# An antibody Fv against an XRE family regulator

The target was an XRE family transcriptional regulator from Bacillales, possibly a single domain of it.

Target sequence: MPINGYPKFKSYLVEFGIRQEEVAEILGMSREKLNTILNGRRNADFSMSEIIVLADRFKWSPEDVDRIFFTQNVANMQR

Starting Fv: VH: EVQLVQSGAEVKKPGASVKVSCKASGYTFINSVIHWVRQAPGQGLEWMGRIIVWDGDTNYAQKFQGRVTMTRDTSISTAYMELSRLRSDDTAVYYCARSPFEYWGQGTLVTVSS VL: QSVLTQPPSVSEAPRQRVTISCSGSSSNIGRNSVHWYQQLPGKAPKLLIYYDDRRAAGVSDRFSGSKSGTSASLAISGLQSEDEADYYCAAWEGDSVYKVFGGGTKLTVL

This is the structural model for those sequences.
């Protein structure tokens, strides 16, 4: 889980013209809950099931998933 | 190619329960969110709740809290909505829809009469 | 009773333009996107406009959506008899997963 949320995912959404509200709707959560997760507030995070839902919906490769959600603090995750 | 096919019409008496099924095909069911919406005859659409298929997490409209149960069986790609303690004003067409509401089932008429 | 207010009916002549209003509050339309659904008689609703002004796949450019403040509008130009349907607006409420629909508007092409 990245310390400052998911800035790479936010950049992905902007690049492809995907609204954060669309992501929230796909996951069945409120836009404000999604925003809390994306900005890393209140220790909020995506569950693995939520990441799998997004990967299927957007047809991400495993490389995309790794880049978007898991590469930010790889050294910290390996400790 | 995405299809949501619902169970057939039902006639129920007040006080009974009804369970409507919604079979999904053409996509990976477990990776989706299913909503239930109803429409009384001559009336508008009313959101009832949703289920996250992967883990079965539910959120219900307050009006239905305590009377509705949404479940799924991932082995047959089917979502269910059960409404208990039926009364005449529960007569409606019940729809399932996949988030974000691009695909809807055909509807299931539930008639509650004495 | 519906949280989003729509006129119960509107009518207009063929080839003309009609608008259908949807009035909400700061907690729904004021902070969340508006979606529009078309329901032909005896059919399931069909997504028409999503996220205020985007047309769903296969929807004619005669349909357009807009939003201002706590109100939204669906406009239909070049009215045709096949446009006769019920039209519903919808939006999420606050930061919840609770969705609200308008009461619906019956469009008649006379």
């Amino acid at each position: 889980m990245p310390i400052n949320g998911y800035p790479k995912f936010k950049s992905y959404l902007v690049e492809f013209g995907i609204r954060q509200e669309e992501v929230a709707e796909i996951l069945g959560m409120s836009r404000e809950k999604l925003n809390t997760i994306l900005n890393g507030r209140r220790n909020a995070d995506f569950s693995m099931s939520e990441i799998i839902v997004l990967a299927d919906r957007f047809k991400w490769s495993p490389e995309d998933v790794d880049r978007i959600f898991f590469t930010q603090n790889v050294a910290n995750m390996q400790r | 190619e995405v299809q949501l096919v619902q169970s057939g019409a039902e006639v129920k008496k007040p006080g009974a329960s009804v369970k409507v099924s919604c079979k999904a095909s053409g996509y990976t069911f477990i990776n989706s969110v299913i909503h239930w919406v109803r429409q009384a005859p001559g009336q508008g659409l009313e959101w009832m709740g949703r289920i996250i298929v992967w883990d079965g997490d539910t959120n219900y409209a307050q009006k239905f809290q305590g009377r509705v149960t949404m479940t799924r069986d991932t082995s047959i790609s089917t979502a269910y909505m059960e409404l208990s303690r039926l009364r005449s004003d529960d007569t409606a067409v019940y729809y399932c829809a996949r988030s974000p509401f691009e695909y809807w089932g055909q509807g299931t008429l539930v008639t509650v009469s004495s | 009773q519906s949280v989003l207010t729509q006129p119960p009916s509107v009518s207009e002549a063929p080839r003309q333009r009609v608008t259908i209003s949807c009035s909400g509050s700061s907690s729904n339309i004021g902070r969340n996107s508006v979606h529009w659904y078309q329901q032909l008689p005896g059919k399931a609703p069909k997504l028409l406009i999503y996220y205020d002004d985007r047309r769903a796949a296969g929807v004619s450019d005669r349909f357009s959506g807009s939003k201002s403040g706590t109100s939204a509008s669906l406009a239909i130009s070049g009215l045709q008899s096949e446009d006769e349907a019920d039209y519903y607006c919808a939006a999420w409420e606050g930061d919840s997963v609770y969705k609200v629909f308008g009461g619906g508007t019956k469009l008649t092409v006379l």

The site comprised a largely acidic helical stretch around Glu21 to Leu27, its flanks from Gly17 to Glu32, and a second helical surface from Ser49 to Arg57. Binder residues are marked HC (heavy chain) or LC (light chain) and numbered sequentially along each chain; unmarked residues are the target's. Nothing was tested in the laboratory, and all structures and effects on binding are predictions. Each trial was built on the best design so far, the working design.

## The two ends of the site

The first trial, HC N31R + HC W54N + LC S33T, was predicted to match the starting design. HC Arg31 added a salt bridge to Asp56, and HC Asn54 traded packing on Ile52 for a hydrogen bond to Ser49. LC Thr33 touched Glu21 without the serine's hydrogen bond. Gains and losses may have cancelled, and the starting design stayed.

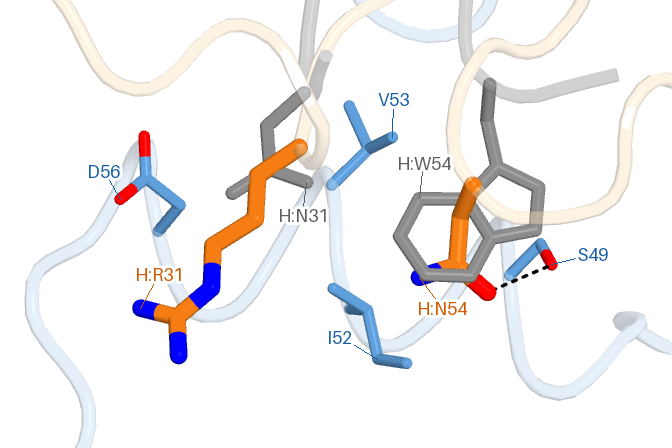
HC N31R and HC W54N beside Ser49, Ile52, Val53 and Asp56, with old side chains gray, new ones orange and target residues blue. The close-ups each come from a single predicted structure, whose polar contacts are dashed; the description keeps to bonds found in a majority of the models.

HC P100D + LC Y51F likely disfavored complex formation and was dropped. No reliable pose emerged. HC Pro100 had rested on Glu25, where an aspartate could meet repulsion, while LC Tyr51 had lain against Arg19, Glu21 and Glu22.

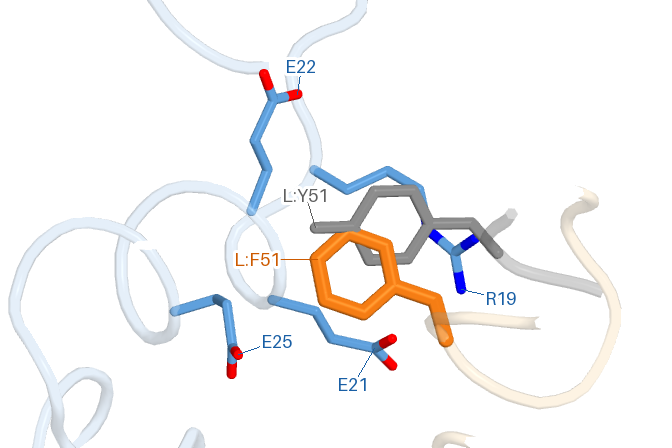
LC Y51F with Arg19, Glu21, Glu22 and Glu25.

With HC W54Y + LC N32D, the binder was likely tighter, and it became the working design. HC Tyr54 covered Ser49 and Ile52 as tryptophan had. LC Asn32 had only grazed the target, whereas the aspartate lay against Ser30 and Arg31 and hydrogen-bonded to the Arg31 backbone. That closer fit may explain the gain, though neither swap was tried alone.

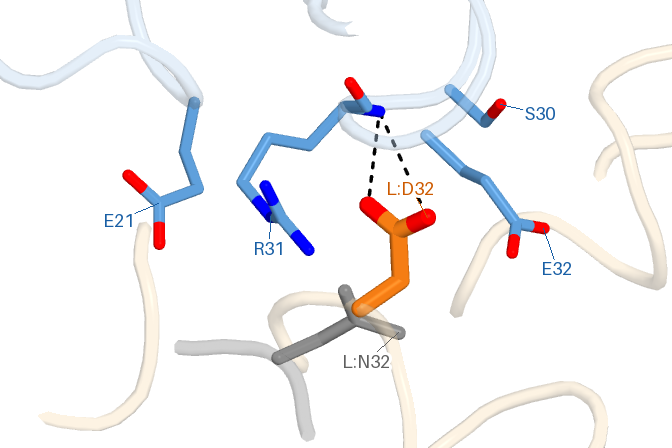
LC N32D with Glu21, Ser30, Arg31 and Glu32.

There was reason to expect much weaker binding from HC R50W + LC S33K + LC D95S, which was discarded. The complex could not be placed with confidence. HC Arg50 and LC Asp95 had made only glancing contacts, and LC Ser33 had sat against Glu21. The larger tryptophan and lysine may have lacked room.

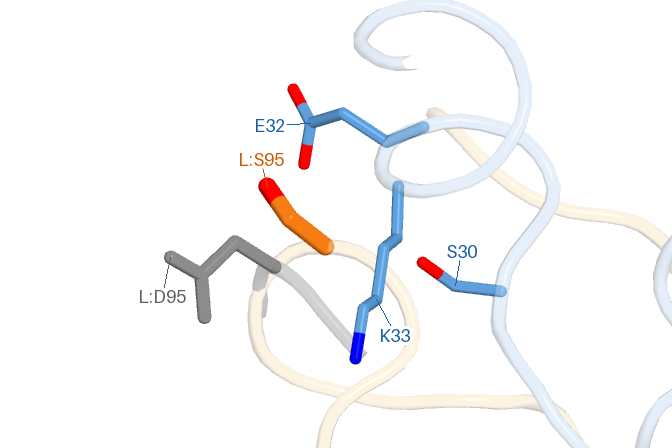
LC D95S, laid onto the earlier pose, with Ser30, Glu32 and Lys33.

After HC Y54W + LC K99R, predicted affinity was much higher, and both swaps were kept. The restored HC Trp54 now lay across Leu27, Ser49, Glu50 and Val53. LC Arg99 retained the lysine's salt bridge to Glu25 and also packed against that residue, as a broad guanidinium group can. The heavy chain settled differently, with HC Arg50 hydrogen-bonding to the Gly28 backbone, so the benefit may have been spread across the interface.

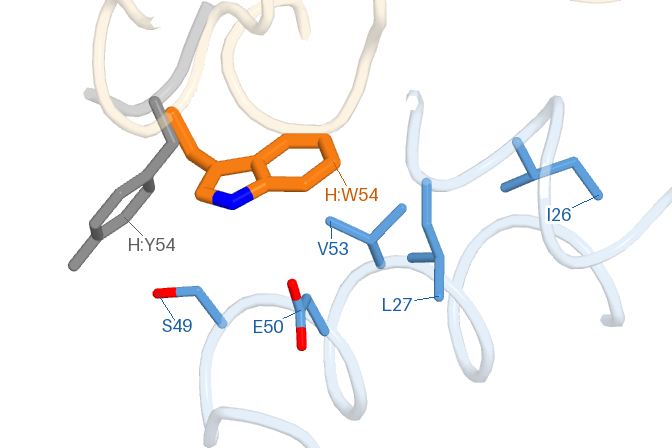
HC Y54W, with the old binder laid onto the new pose, beside Ile26, Leu27, Ser49, Glu50 and Val53.

HC N31F + LC G94D was predicted to fall far short of the working design and was set aside. HC Phe31 lay against Ile52 and Asp56 but gave up the asparagine's hydrogen bond to Asp56. LC Asp94 brought a negative charge near Glu32, where glycine had made no lasting contact. Both changes plausibly suited these carboxylates poorly.

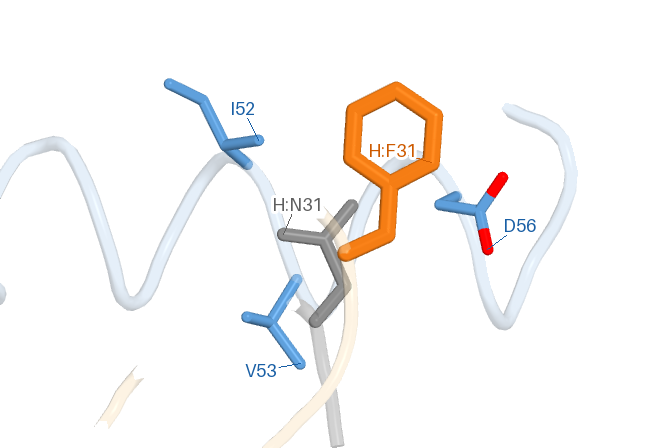
HC N31F with Ile52, Val53 and Asp56.

## Around Glu25

HC P100V + LC Y51F likely disfavored the complex strongly and was not kept. HC Val100 added contact with Ile26 to that with Glu25. LC Phe51, however, lacked the hydroxyl, and the tyrosine's hydrogen bonds to Glu25 and the Glu22 backbone disappeared. HC Arg50 also lost its bond to Gly28. Extra nonpolar contact apparently could not replace these polar links.

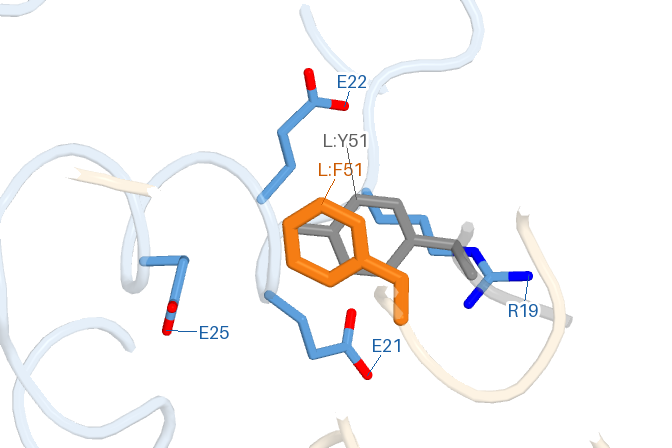
LC Y51F with Arg19, Glu21, Glu22 and Glu25.

HC S99Q + LC V97T gave a binder that was probably far looser, so the working design stood. No dependable pose was found. HC Ser99 had hydrogen-bonded to the Glu25 backbone, in a space perhaps too small for glutamine. Threonine put a hydroxyl where LC Val97 had met the nonpolar Met29.

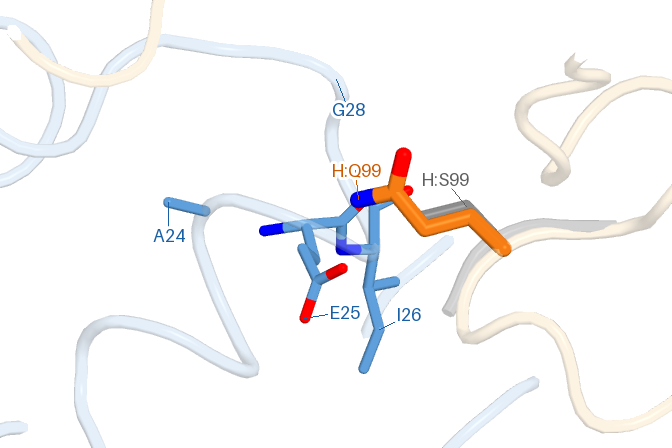
HC S99Q, laid onto the earlier pose, with Ala24, Glu25, Ile26 and Gly28.

LC D32N + LC W92I + LC Y98G was expected to strengthen binding and was carried forward. Restoring LC Asn32 exchanged a salt bridge to Arg31 for a hydrogen bond and removed a like charge near Glu21. LC Trp92 had spanned Ala24, Glu25, Ser30 and Arg31; the smaller isoleucine sat on Glu21 and Glu25. LC position 98 made no steady contact either way, while LC Arg54 gained a salt bridge to Glu22. Less repulsion and a shifted fit may both have helped.

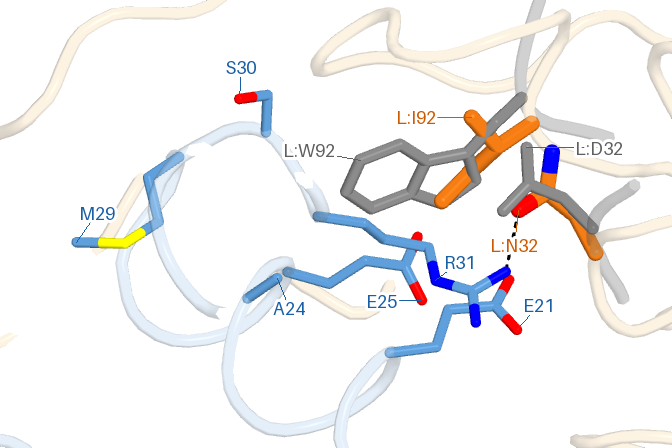
LC W92I and LC D32N with Glu21, Ala24, Glu25, Met29, Ser30 and Arg31.

After HC S99A + LC D52N, computed affinity was about the same, and neither swap was adopted. HC Ala99 lost the hydrogen bond to the Glu25 backbone but kept its own backbone bond to Arg57. LC Asn52 gave up the aspartate's salt bridge to Arg19, and two neighboring hydrogen bonds to Arg19 also went. The contacts did not explain why these losses cost so little.

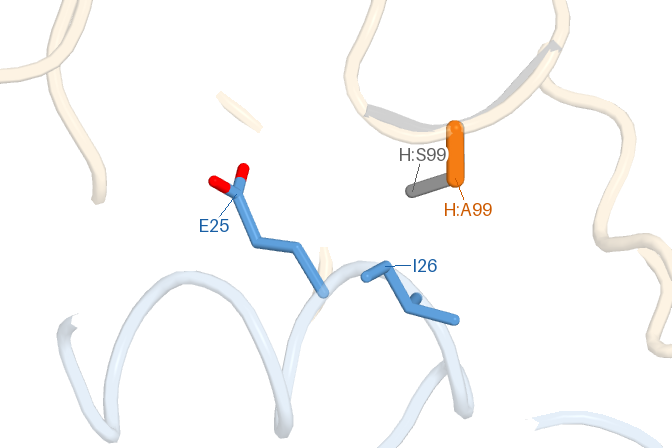
HC S99A with Glu25 and Ile26.

## From Arg19 to Arg31

LC R31S + LC Y51K was predicted to underperform the working design by a wide margin and was dropped. Its pose remained uncertain. Serine removed a like charge near the target's Arg31, and lysine might have seemed suited to the glutamates. Yet lysine lacked the flat ring that LC Tyr51 had laid over Arg19, Glu21 and Glu22, and Arg19 could have repelled it.

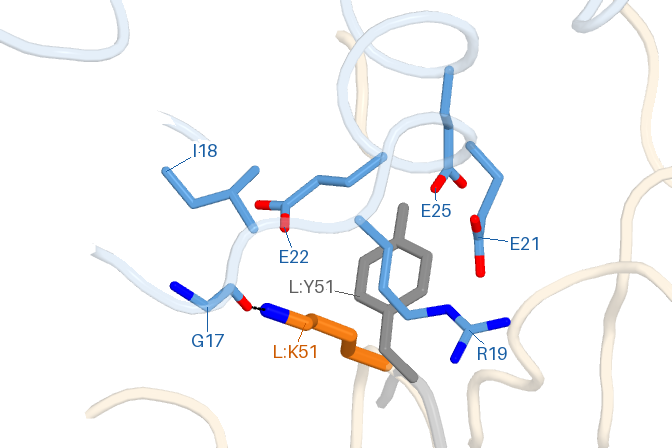
LC Y51K with Gly17, Ile18, Arg19, Glu21, Glu22 and Glu25.

HC V33F + HC I52F + HC F101L likely hindered complex formation severely and was also dropped. No convincing pose resulted. HC Val33 and HC Ile52 had both pressed against Gly28, where two phenyl rings could crowd the target's backbone. HC Phe101 had only brushed Glu25.

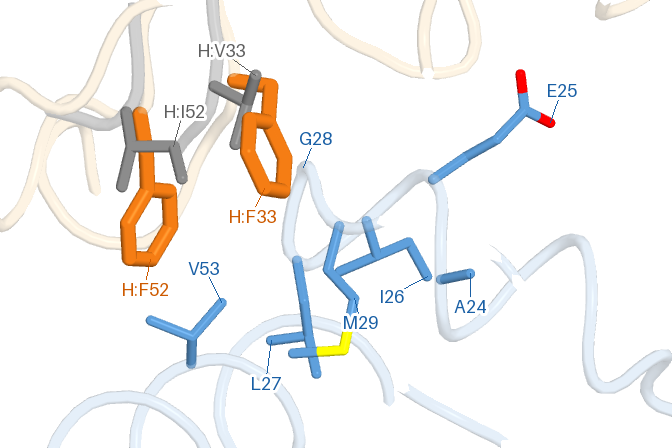
HC V33F and HC I52F, laid onto the earlier pose, with Ala24 through Met29 and Val53.

## The heavy-chain patch and the light-chain flank

With HC I34M + HC W54Y + HC S99A, binding was likely on par with the working design, which stayed. HC position 34 had no lasting target contact. HC Tyr54 kept Ser49 and Val53 but lost Leu27 and Glu50, and HC Ala99 again held only the backbone bond to Arg57. Smaller side chains appeared tolerable at both positions.

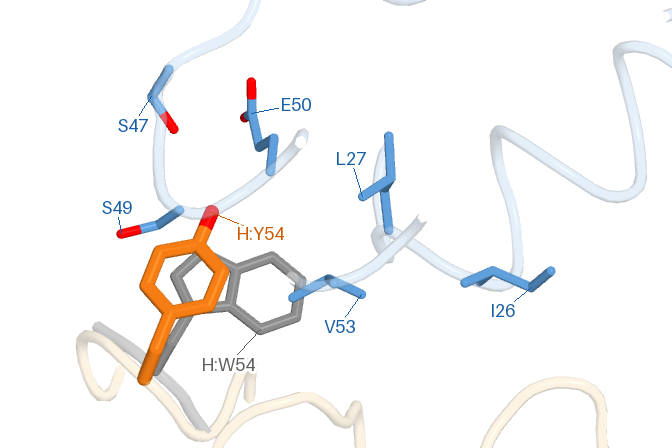
HC W54Y with Ile26, Leu27, Ser47, Ser49, Glu50 and Val53.

There was reason to expect far weaker binding from LC R31L + LC Y51W, which was not retained. LC Leu31 preserved the backbone bond to the target's Arg31 without the like charge. LC Trp51 still lay on Arg19 and Glu22 but lost Glu21 and the hydrogen bond to Glu25, and the LC Arg54 salt bridge to Glu22 broke. An aromatic ring alone was apparently not enough.

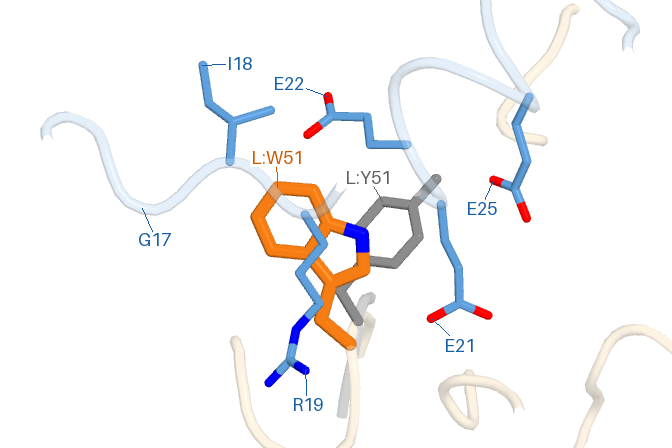
LC Y51W with Gly17, Ile18, Arg19, Glu21, Glu22 and Glu25.

After HC N31Y + HC S99E, predicted affinity was lower, and the working design stayed. HC Tyr31 extended its packing to Ile52 but lost the hydrogen bond to Asp56. HC Glu99 replaced the serine's bond to the Glu25 backbone with a probably repulsive approach to that residue's carboxylate.

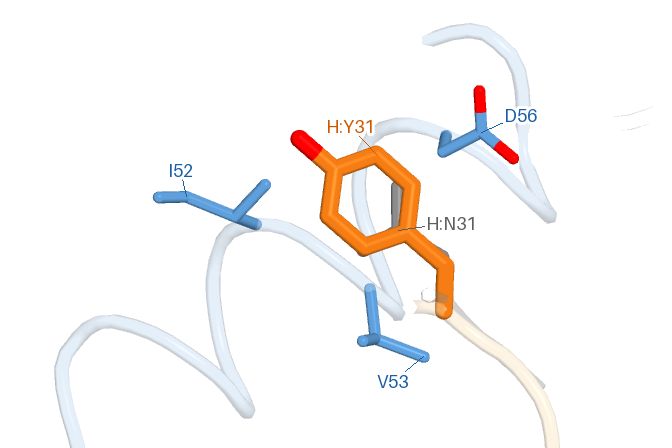
HC N31Y with Ile52, Val53 and Asp56.

## The whole interface

The best design came from the ninth trial and differed from the start by LC W92I + LC Y98G + LC K99R. It was predicted to bind far better than the start, with a confidently modelled interface.

Final Fv: VH: EVQLVQSGAEVKKPGASVKVSCKASGYTFINSVIHWVRQAPGQGLEWMGRIIVWDGDTNYAQKFQGRVTMTRDTSISTAYMELSRLRSDDTAVYYCARSPFEYWGQGTLVTVSS VL: QSVLTQPPSVSEAPRQRVTISCSGSSSNIGRNSVHWYQQLPGKAPKLLIYYDDRRAAGVSDRFSGSKSGTSASLAISGLQSEDEADYYCAAIEGDSVGRVFGGGTKLTVL

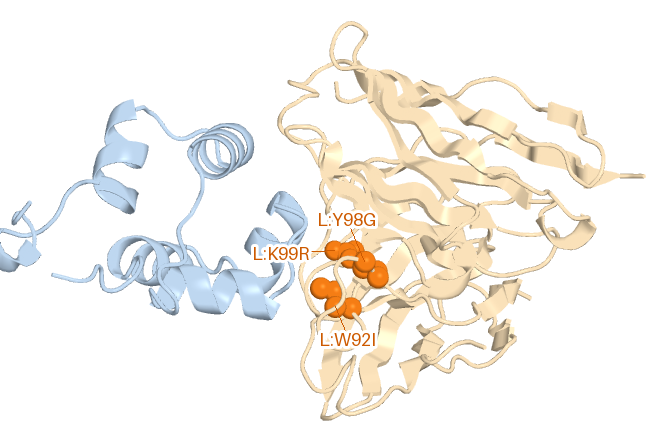
The final complex, with the target pale blue, the binder pale orange and side chains that differ from the start as orange spheres.

Because swaps always came in groups, preferences at single positions remained inferences. The predictions favored a binder centered on Glu25, with LC Arg99 supplying a positive charge, LC Tyr51 a hydrogen bond, and LC Ile92 and HC Pro100 compact packing. Every variant that replaced LC Tyr51 fared worse, suggesting a need for both its ring and its hydroxyl.

Around this center, the predictions favored a small residue at HC 99, either serine or alanine, and a hydrogen-bonding side chain at LC 32 for Arg31. On the second helix, they favored a polar partner for Asp56 at HC 31 and tryptophan or tyrosine at HC 54, over Ser49 and Val53. They argued against bulky rings near Gly28, aromatics at HC 31, and new acidic residues facing Glu25 or Glu32.